# Design review: a nanobody against a bacterial aminotransferase

The target was a bacterial aminotransferase.

Target sequence: MLAAPQELLFGKGSALINDKRARTAQTPGGTGALRVAADFLAKNTPVKRVWVSNPSWPNHKSVFNSAGLEVREYNYYDAANHSLDFDALLASLSEAHAGDVVLFHGCCHNPTGIDPTLEQWQTLAQLSVEKGWLPLFDFAYQGFARGLEEDAEGLRAFVALHKELIVASSYSKNFGLYNERVGACTLVAADAETVDCALAR

Starting nanobody, numbered sequentially along the chain: QVQLQESGGGLVQAGGSLRLSCTTSGFTSSIFSASWFRQAPGEEREFVGRIFVVTGETRYADSVKGRFTISRDNAKNTFYLQMNSLKTEDTAVYYCAARSTFLAPDYWGQGTQVTVSS

Predicted starting complex, target first:
């Protein structure tokens, strides 16, 4: 049951799951997952600021501001070419430093619909490790672009290099929750002991 | 078992300098960040500064910027707080804290007293 959301995110047989490096809390919808993540970060970590794409889902700013976190924007969209402006993205994220949270849309970027390529995801994952960021994935639309496994490629590129990240996800009412959206906040840590300590807080 | 031990505290006249040390042991993985906090009698513990080990980046509370510097010596498993231009309001017990990862809780030292006389 709880492992099924993690298998969607990380893949069946993932070492991360087998090593118990992830814990998942069910939340009221995907917005609830983001609020749980924002509150956790504000209360339990030294984070002061979260970076969100420009443009982004309008509620990202309100969620993090309400938790007391500063929101900054990184460049994302090339309107002239209807594409990801990856050079501008990297340039703006050069201002994100160790201890900052960077929010990524796991797939189906809202509102542009334009996602990084796998190579671009791999570059971001490498940079994130080097810069000391904490990745926060907003993963509301897994399966809508290319398929459940393919849409998780970006997250899994990060998991391959990162010891820690947070995923705010949601899954359909096909789980028998027709009148309620079901969200999940998944905390990934370096080992099982660390993730258990984080949840105890 | 993880241990942090502060040293170097003492009595110093205003305008003087002091260097605190924080020796770490028992971390099974690398340290993500090390921080200095301080607490004066009857006050809440306040953040002084932090170093992020992976990048060497530092952050400081506004009250100490330009006067205090954090550094590290990996060979000695030691973090330092160099305190210059000390003021009487810097008088406090100074604590070292470190965490192995971004999401892990901090481990804390026992504290060392710094007293700045006028």
């Amino acid at each position: 049951m709880l492992a099924a959301p993690q298998e969607l995110l990380f893949g069946k047989g993932s070492a991360l799951i087998n090593d118990k490096r992830a814990r998942t809390a069910q939340t009221p919808g995907g917005t609830g997952a983001l609020r749980v993540a924002a509150d956790f970060l504000a209360k339990n970590t030294p984070v002061k600021r979260v970076w969100v794409s420009n443009p982004s889902w309008p509620n990202h700013k309100s969620v993090f501001n309400s938790a007391g976190l500063e929101v900054r924007e990184y460049n994302y969209y090339d309107a002239a070419n209807h594409s990801l402006d990856f050079d501008a993205l990297l340039a703006s994220l050069s201002e994100a430093h160790a201890g900052d949270v960077v929010l990524f849309h796991g797939c189906c970027h809202n509102p542009t619909g334009i996602d990084p390529t796998l190579e671009q995801w791999q570059t971001l994952a490498q940079l994130s490790v080097e810069k000391g960021w904490l990745p926060l994935f907003d993963f509301a639309y897994q399966g809508f672009a290319r398929g459940l496994e393919e849409d998780a490629e970006g997250l899994r590129a990060f998991v391959a290099l990162h010891k820690e990240l947070i995923v705010a996800s949601s899954y359909s009412k096909n789980f028998g929750l027709y009148n309620e959206r079901v969200g999940a906040c998944t905390l990934v840590a370096a080992d099982a002991e660390t993730v258990d300590c984080a949840l105890a807080r | 078992q993880v241990q942090l031990q502060e040293s170097g505290g003492g009595l110093v006249q205003a305008g003087g300098s002091l260097r605190l040390s924080c020796t770490t042991s028992g971390f099974t993985s690398s340290i993500f960040s090390a921080s200095w906090f301080r607490q004066a009698p009857g006050e809440e513990r306040e953040f002084v500064g932090r170093i992020f080990v992976v990048t060497g980046e530092t952050r400081y509370a506004d009250s100490v910027k330009g006067r205090f510097t954090i550094s590290r010596d990996n060979a000695k498993n030691t973090f330092y707080l160099q305190m210059n231009s000390l003021k009487t309001e810097d008088t406090a017990v100074y604590y070292c804290a470190a965490r192995s990862t971004f999401l892990a809780p901090d481990y804390w030292g026992q504290g060392t007293q710094v007293t700045v006389s006028s």

Every structure and binding outcome described here was computed, and none was measured in an experiment.

## 1. L103R

The binder's CDR3 residue L103 rested against target F40, L134 and E164, with a backbone hydrogen bond to E164. Arginine brought a predicted loss relative to the starting sequence. The variant could not be placed reliably, perhaps because a charge suited this largely hydrophobic patch poorly.

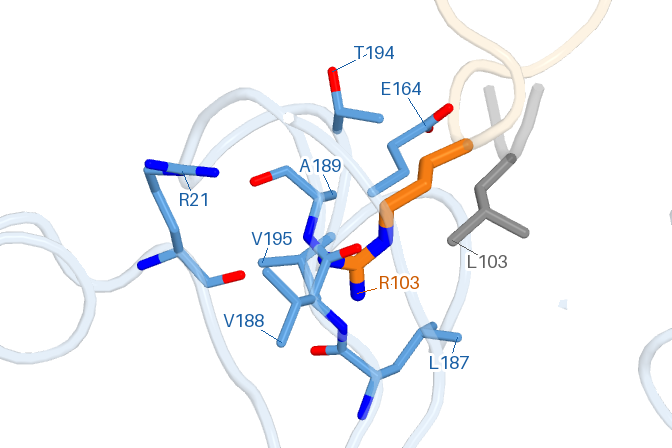
L103R overlaid on the parent's pose near target E164, V188 and T194, with the old side chain gray, the new one orange and target residues blue. In every panel, a dashed line is a polar contact in that particular model; the description keeps to bonds found in a majority of the models.

## 2. R99K

In CDR3, R99 sat near the like-charged target R201. Lysine left predicted binding about level and was not adopted. It only grazed target P46, so another long, positive side chain appeared to be an adequate substitute.

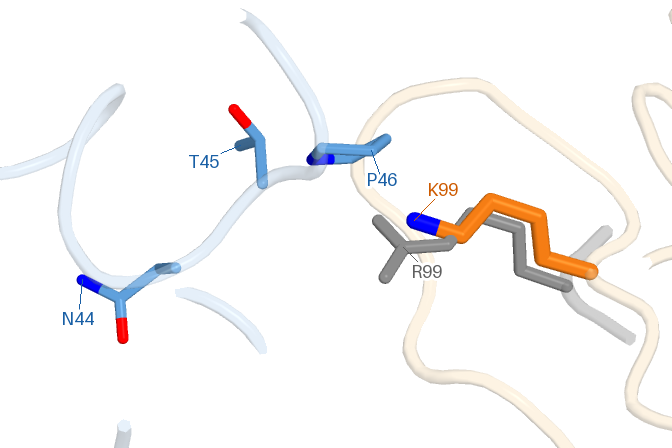
R99K beside target N44, T45 and P46.

## 3. R99S

Serine removed the same binder arginine from the vicinity of target R201. The result was a predicted loss, with no dependable pose. Any relief of repulsion apparently mattered less than the length or charge given up.

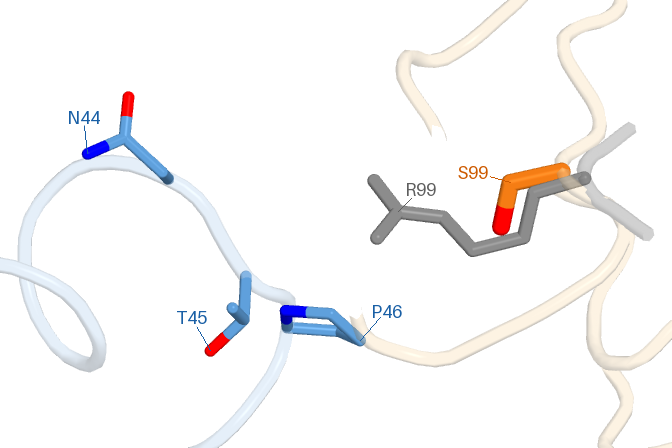
R99S with target N44, T45 and P46.

## 4. E57S

CDR2 residue E57 lay against target H97, hydrogen-bonding to it and to the backbone of target A98. Predicted binding fell with serine. No clear pose emerged, but serine was probably too short to reach the histidine.

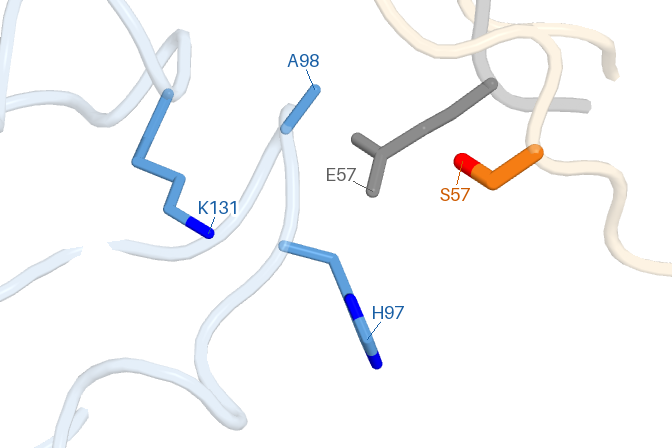
E57S near target H97, A98 and K131.

## 5. T101G

T101 in CDR3 touched target E164 and hydrogen-bonded to it. Glycine produced a large predicted gain, and this variant became the parent sequence.

G101 hardly met E164, but its neighbors shifted. Binder F102 exchanged target T45 for W133, L103 exchanged target L134 for A189, and P105 left target C197. Glycine's flexibility or small size may have let the loop settle more comfortably, outweighing the lost hydrogen bond.

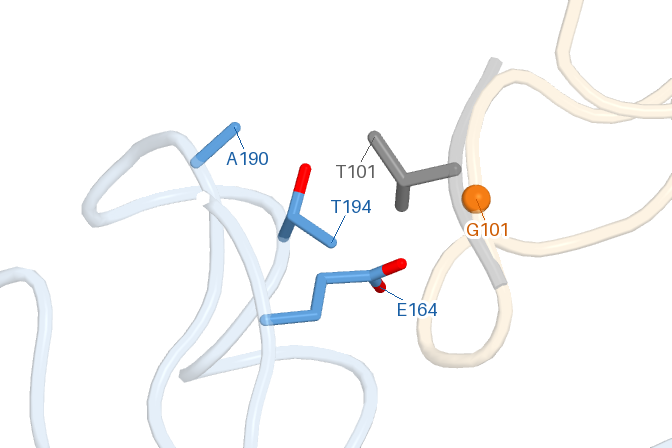
T101G with target E164, A190 and T194.

## 6. F102I

The adjacent binder residue, F102, contacted target V47, G99, W133 and L134 and made a backbone hydrogen bond to E164. Isoleucine gave a predicted gain and was carried forward.

I102 kept G99, L134 and the hydrogen bond. Binder F32 now reached target G99 and G132, while L103 returned from target A189 to L134. A smaller hydrophobic residue plausibly made room for its neighbors.

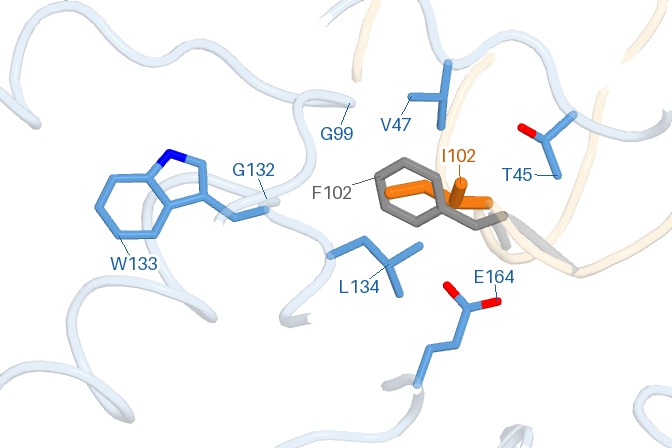
F102I among target V47, G99, W133, L134 and E164.

## 7. F52A+L103K

F52 in CDR2 covered target A98 and G99, while binder L103 met target F40, L134, E164 and I166. Together the mutations caused a large predicted loss and left the pose uncertain. Removing the ring and putting a charge into a hydrophobic patch could each have hurt, but their effects were not separated.

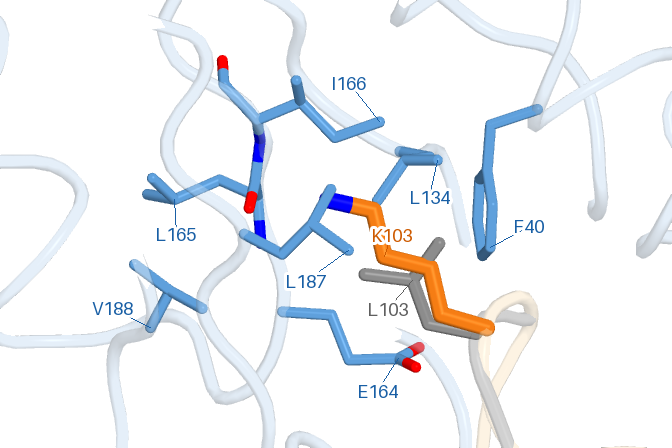
L103K overlaid on the parent's pose near target F40, L134, E164 and I166.

## 8. F52Y+R99A

This variant changed binder F52, on target A98 and G99, and binder R99, which by now leaned on target P46. A large predicted loss followed. Y52 retained only A98, and A99 made no lasting contact. Either mutation could have been responsible on this evidence alone.

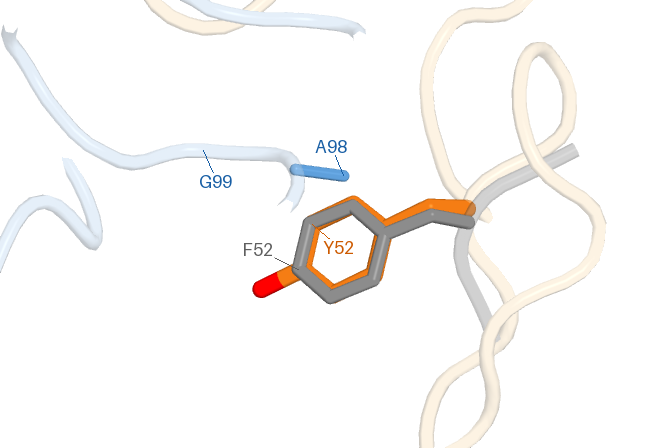
F52Y beside target A98 and G99.

## 9. F52L

Leucine replaced the binder's aromatic ring over target A98 and G99. Predicted binding dropped sharply. L52 held only A98, binder F32 left target G99 and G132, and E57 lost its hydrogen bond to target H97. A new hydrogen bond from binder T28 to target D191 did not compensate. A flat ring probably seated this region better than a branched chain.

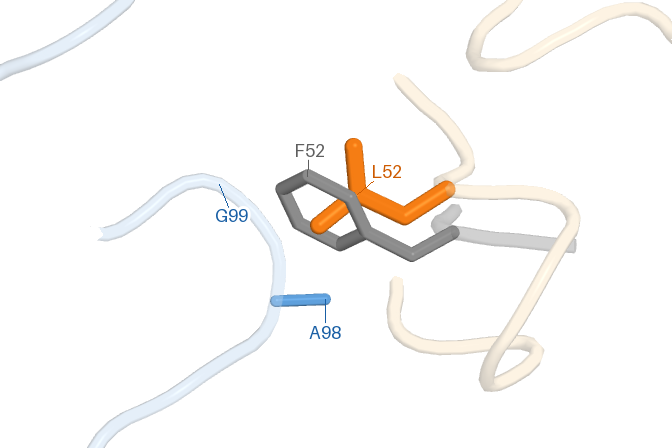
F52L with target A98 and G99.

## 10. V54Y

V54 in CDR2 lightly brushed target V129, E130 and G132. Tyrosine led to a predicted loss. It found no stable partner, binder F32 lost target G99, and binder R99 came near target R201 again. The bulkier residue may have nudged the nanobody out of position.

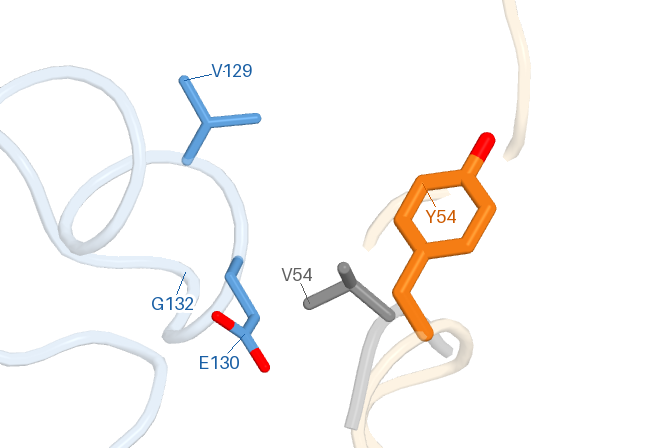
V54Y near target V129, E130 and G132.

## 11. A104S

CDR3 residue A104 skimmed target E164, T194 and R201. The prediction was essentially unchanged with serine, so the parent sequence kept alanine. S104 made the same faint contacts, suggesting that its hydroxyl added little.

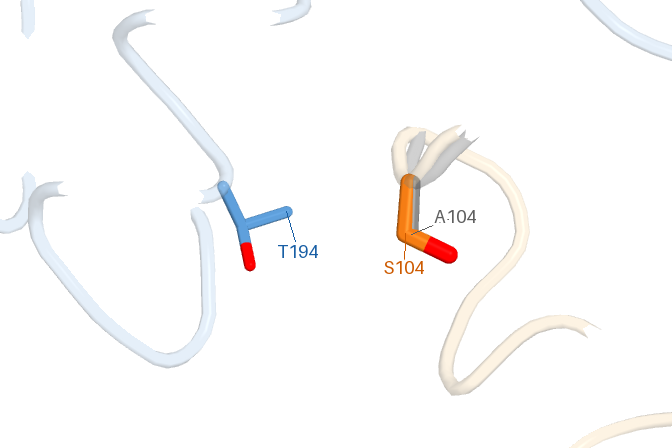
A104S beside target T194.

## 12. R99W

Tryptophan took the place of binder R99, which rested on target P46. The predicted loss was large, and the complex could not be modelled with confidence. A rigid, neutral ring seemed a poor replacement for a flexible, charged chain.

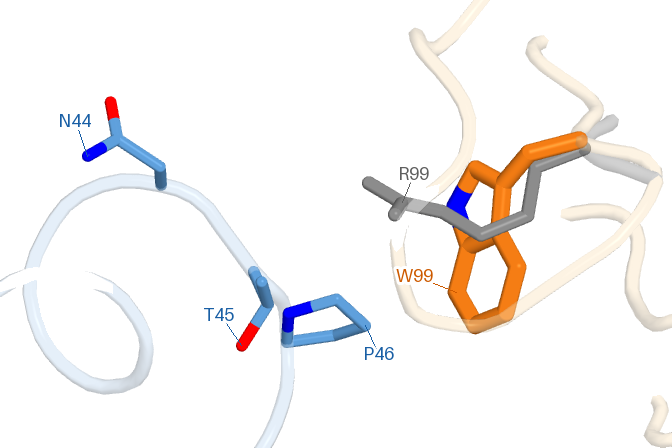
R99W near target N44, T45 and P46.

## 13. T28K+F52Y

T28 in CDR1 only just reached target D191, and binder F52 lay over target A98 and G99. The pair yielded a predicted gain and entered the parent sequence.

K28 formed a salt bridge with target E193, and Y52 kept both ring contacts. Binder R50 picked up target P46 and I102 added target T45, although binder R59 lost its salt bridge to target D100. The new charge pair was a plausible contributor, but neither mutation was tested alone.

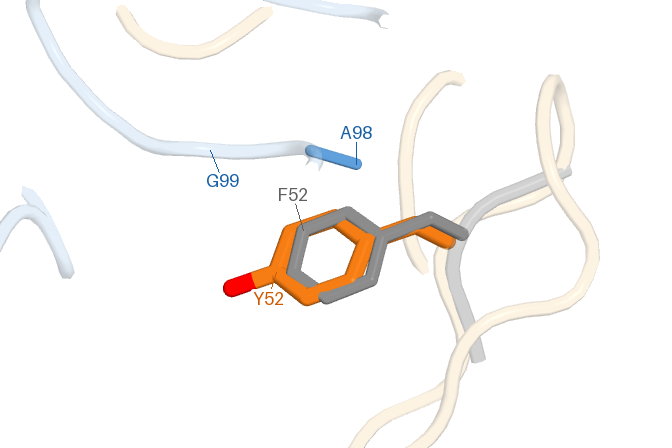
F52Y shown with target A98 and G99.

## 14. R99A

In the new parent sequence, R99 touched target P46 and lay close to target R201. Alanine alone caused a large predicted loss. It made no steady contact, the salt bridge from binder K28 disappeared, and binder F32 and R50 left target G99 and P46, respectively.

The arginine therefore seemed to support the wider interface. Its removal might also have explained the loss in variant 8.

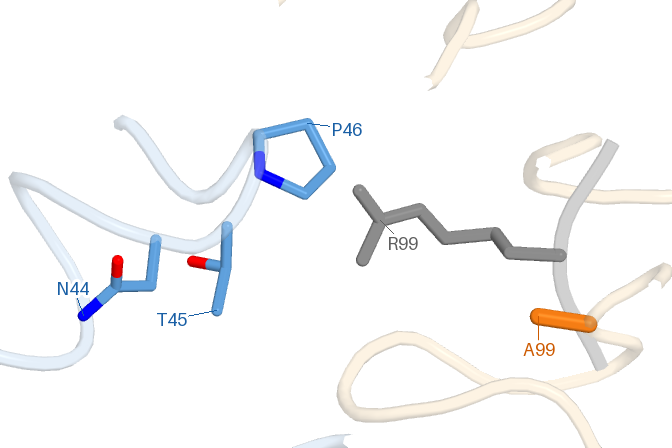
R99A beside target N44, T45 and P46.

## 15. E57Y

Binder E57 still lay against target H97, with hydrogen bonds to H97 and the A98 backbone. Tyrosine made no appreciable difference to predicted binding and was not kept. Y57 stayed on H97 without either hydrogen bond, and binder L103 lost target L134. Given the earlier loss with serine, reaching H97 probably mattered more than carrying a charge.

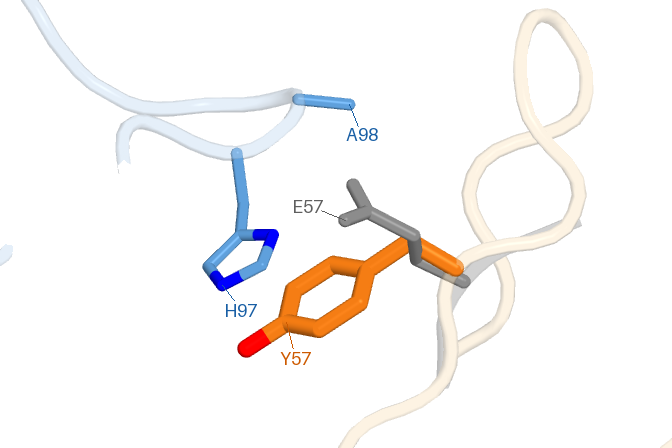
E57Y with target H97 and A98.

## 16. R59S+I102R

R59 in CDR2 sat near the like-charged target R49, and binder I102 contacted target T45, G99 and L134. Changing both resulted in a large predicted loss.

S59 had no consistent partner. R102 formed a salt bridge with target E164 and hydrogen bonds to the backbone of target G132 and W133, but binder F32 lost target G99 and G132, and L103 lost target L134. The new polar bonds may not have repaid the cost of burying a charge and disturbing the packing, though R59S could also have contributed.

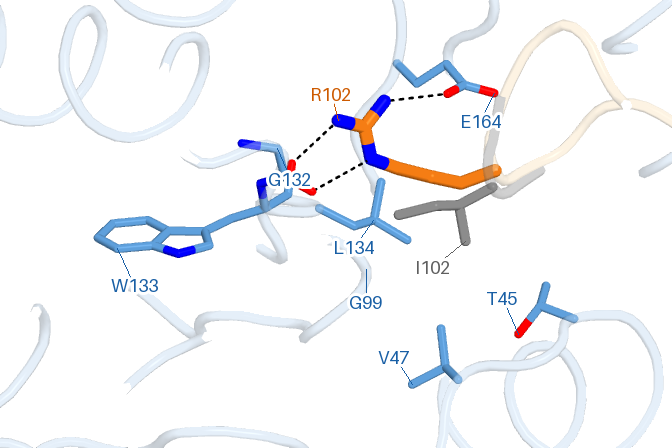
I102R among target G132, W133, L134 and E164.

## What the predictions favored

The best design was variant 13, carrying T28K+F52Y+T101G+F102I. It showed a large predicted gain over the start, with moderate confidence in the modelled interface.

Final sequence: QVQLQESGGGLVQAGGSLRLSCTTSGFKSSIFSASWFRQAPGEEREFVGRIYVVTGETRYADSVKGRFTISRDNAKNTFYLQMNSLKTEDTAVYYCAARSGILAPDYWGQGTQVTVSS

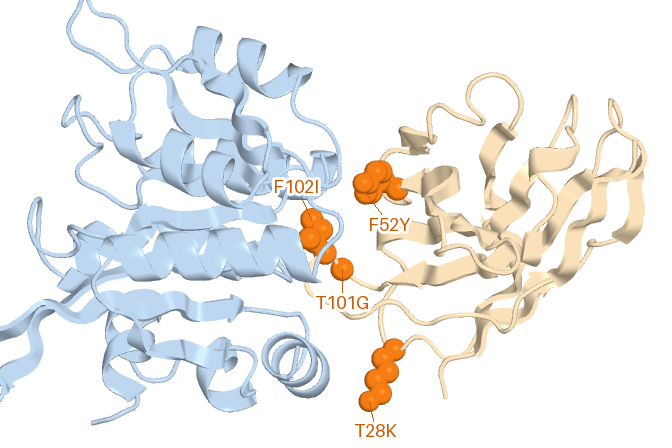
The final complex, with the target pale blue, the binder pale orange and side chains that differ from the start as orange spheres.

In CDR3, the predictions favored glycine at 101 followed by the aliphatic I102 and L103, which covered the target surface around F40 and L134 and made backbone hydrogen bonds to target E164. Binder position 99 did best with arginine or lysine, despite the nearby target R201.

In CDR2, they favored an aromatic ring at 52 over target A98 and G99, and a residue at 57 long enough to reach target H97. In CDR1, F32 lay on target G99 and G132, and K28 paired with target E193, although its gain was seen only alongside F52Y.

The predictions argued against small residues or tryptophan at binder position 99, leucine at 52, tyrosine at 54, serine at 57 and positive charge at 103. Arginine at 102 was also suspect, though it was tested only in a pair.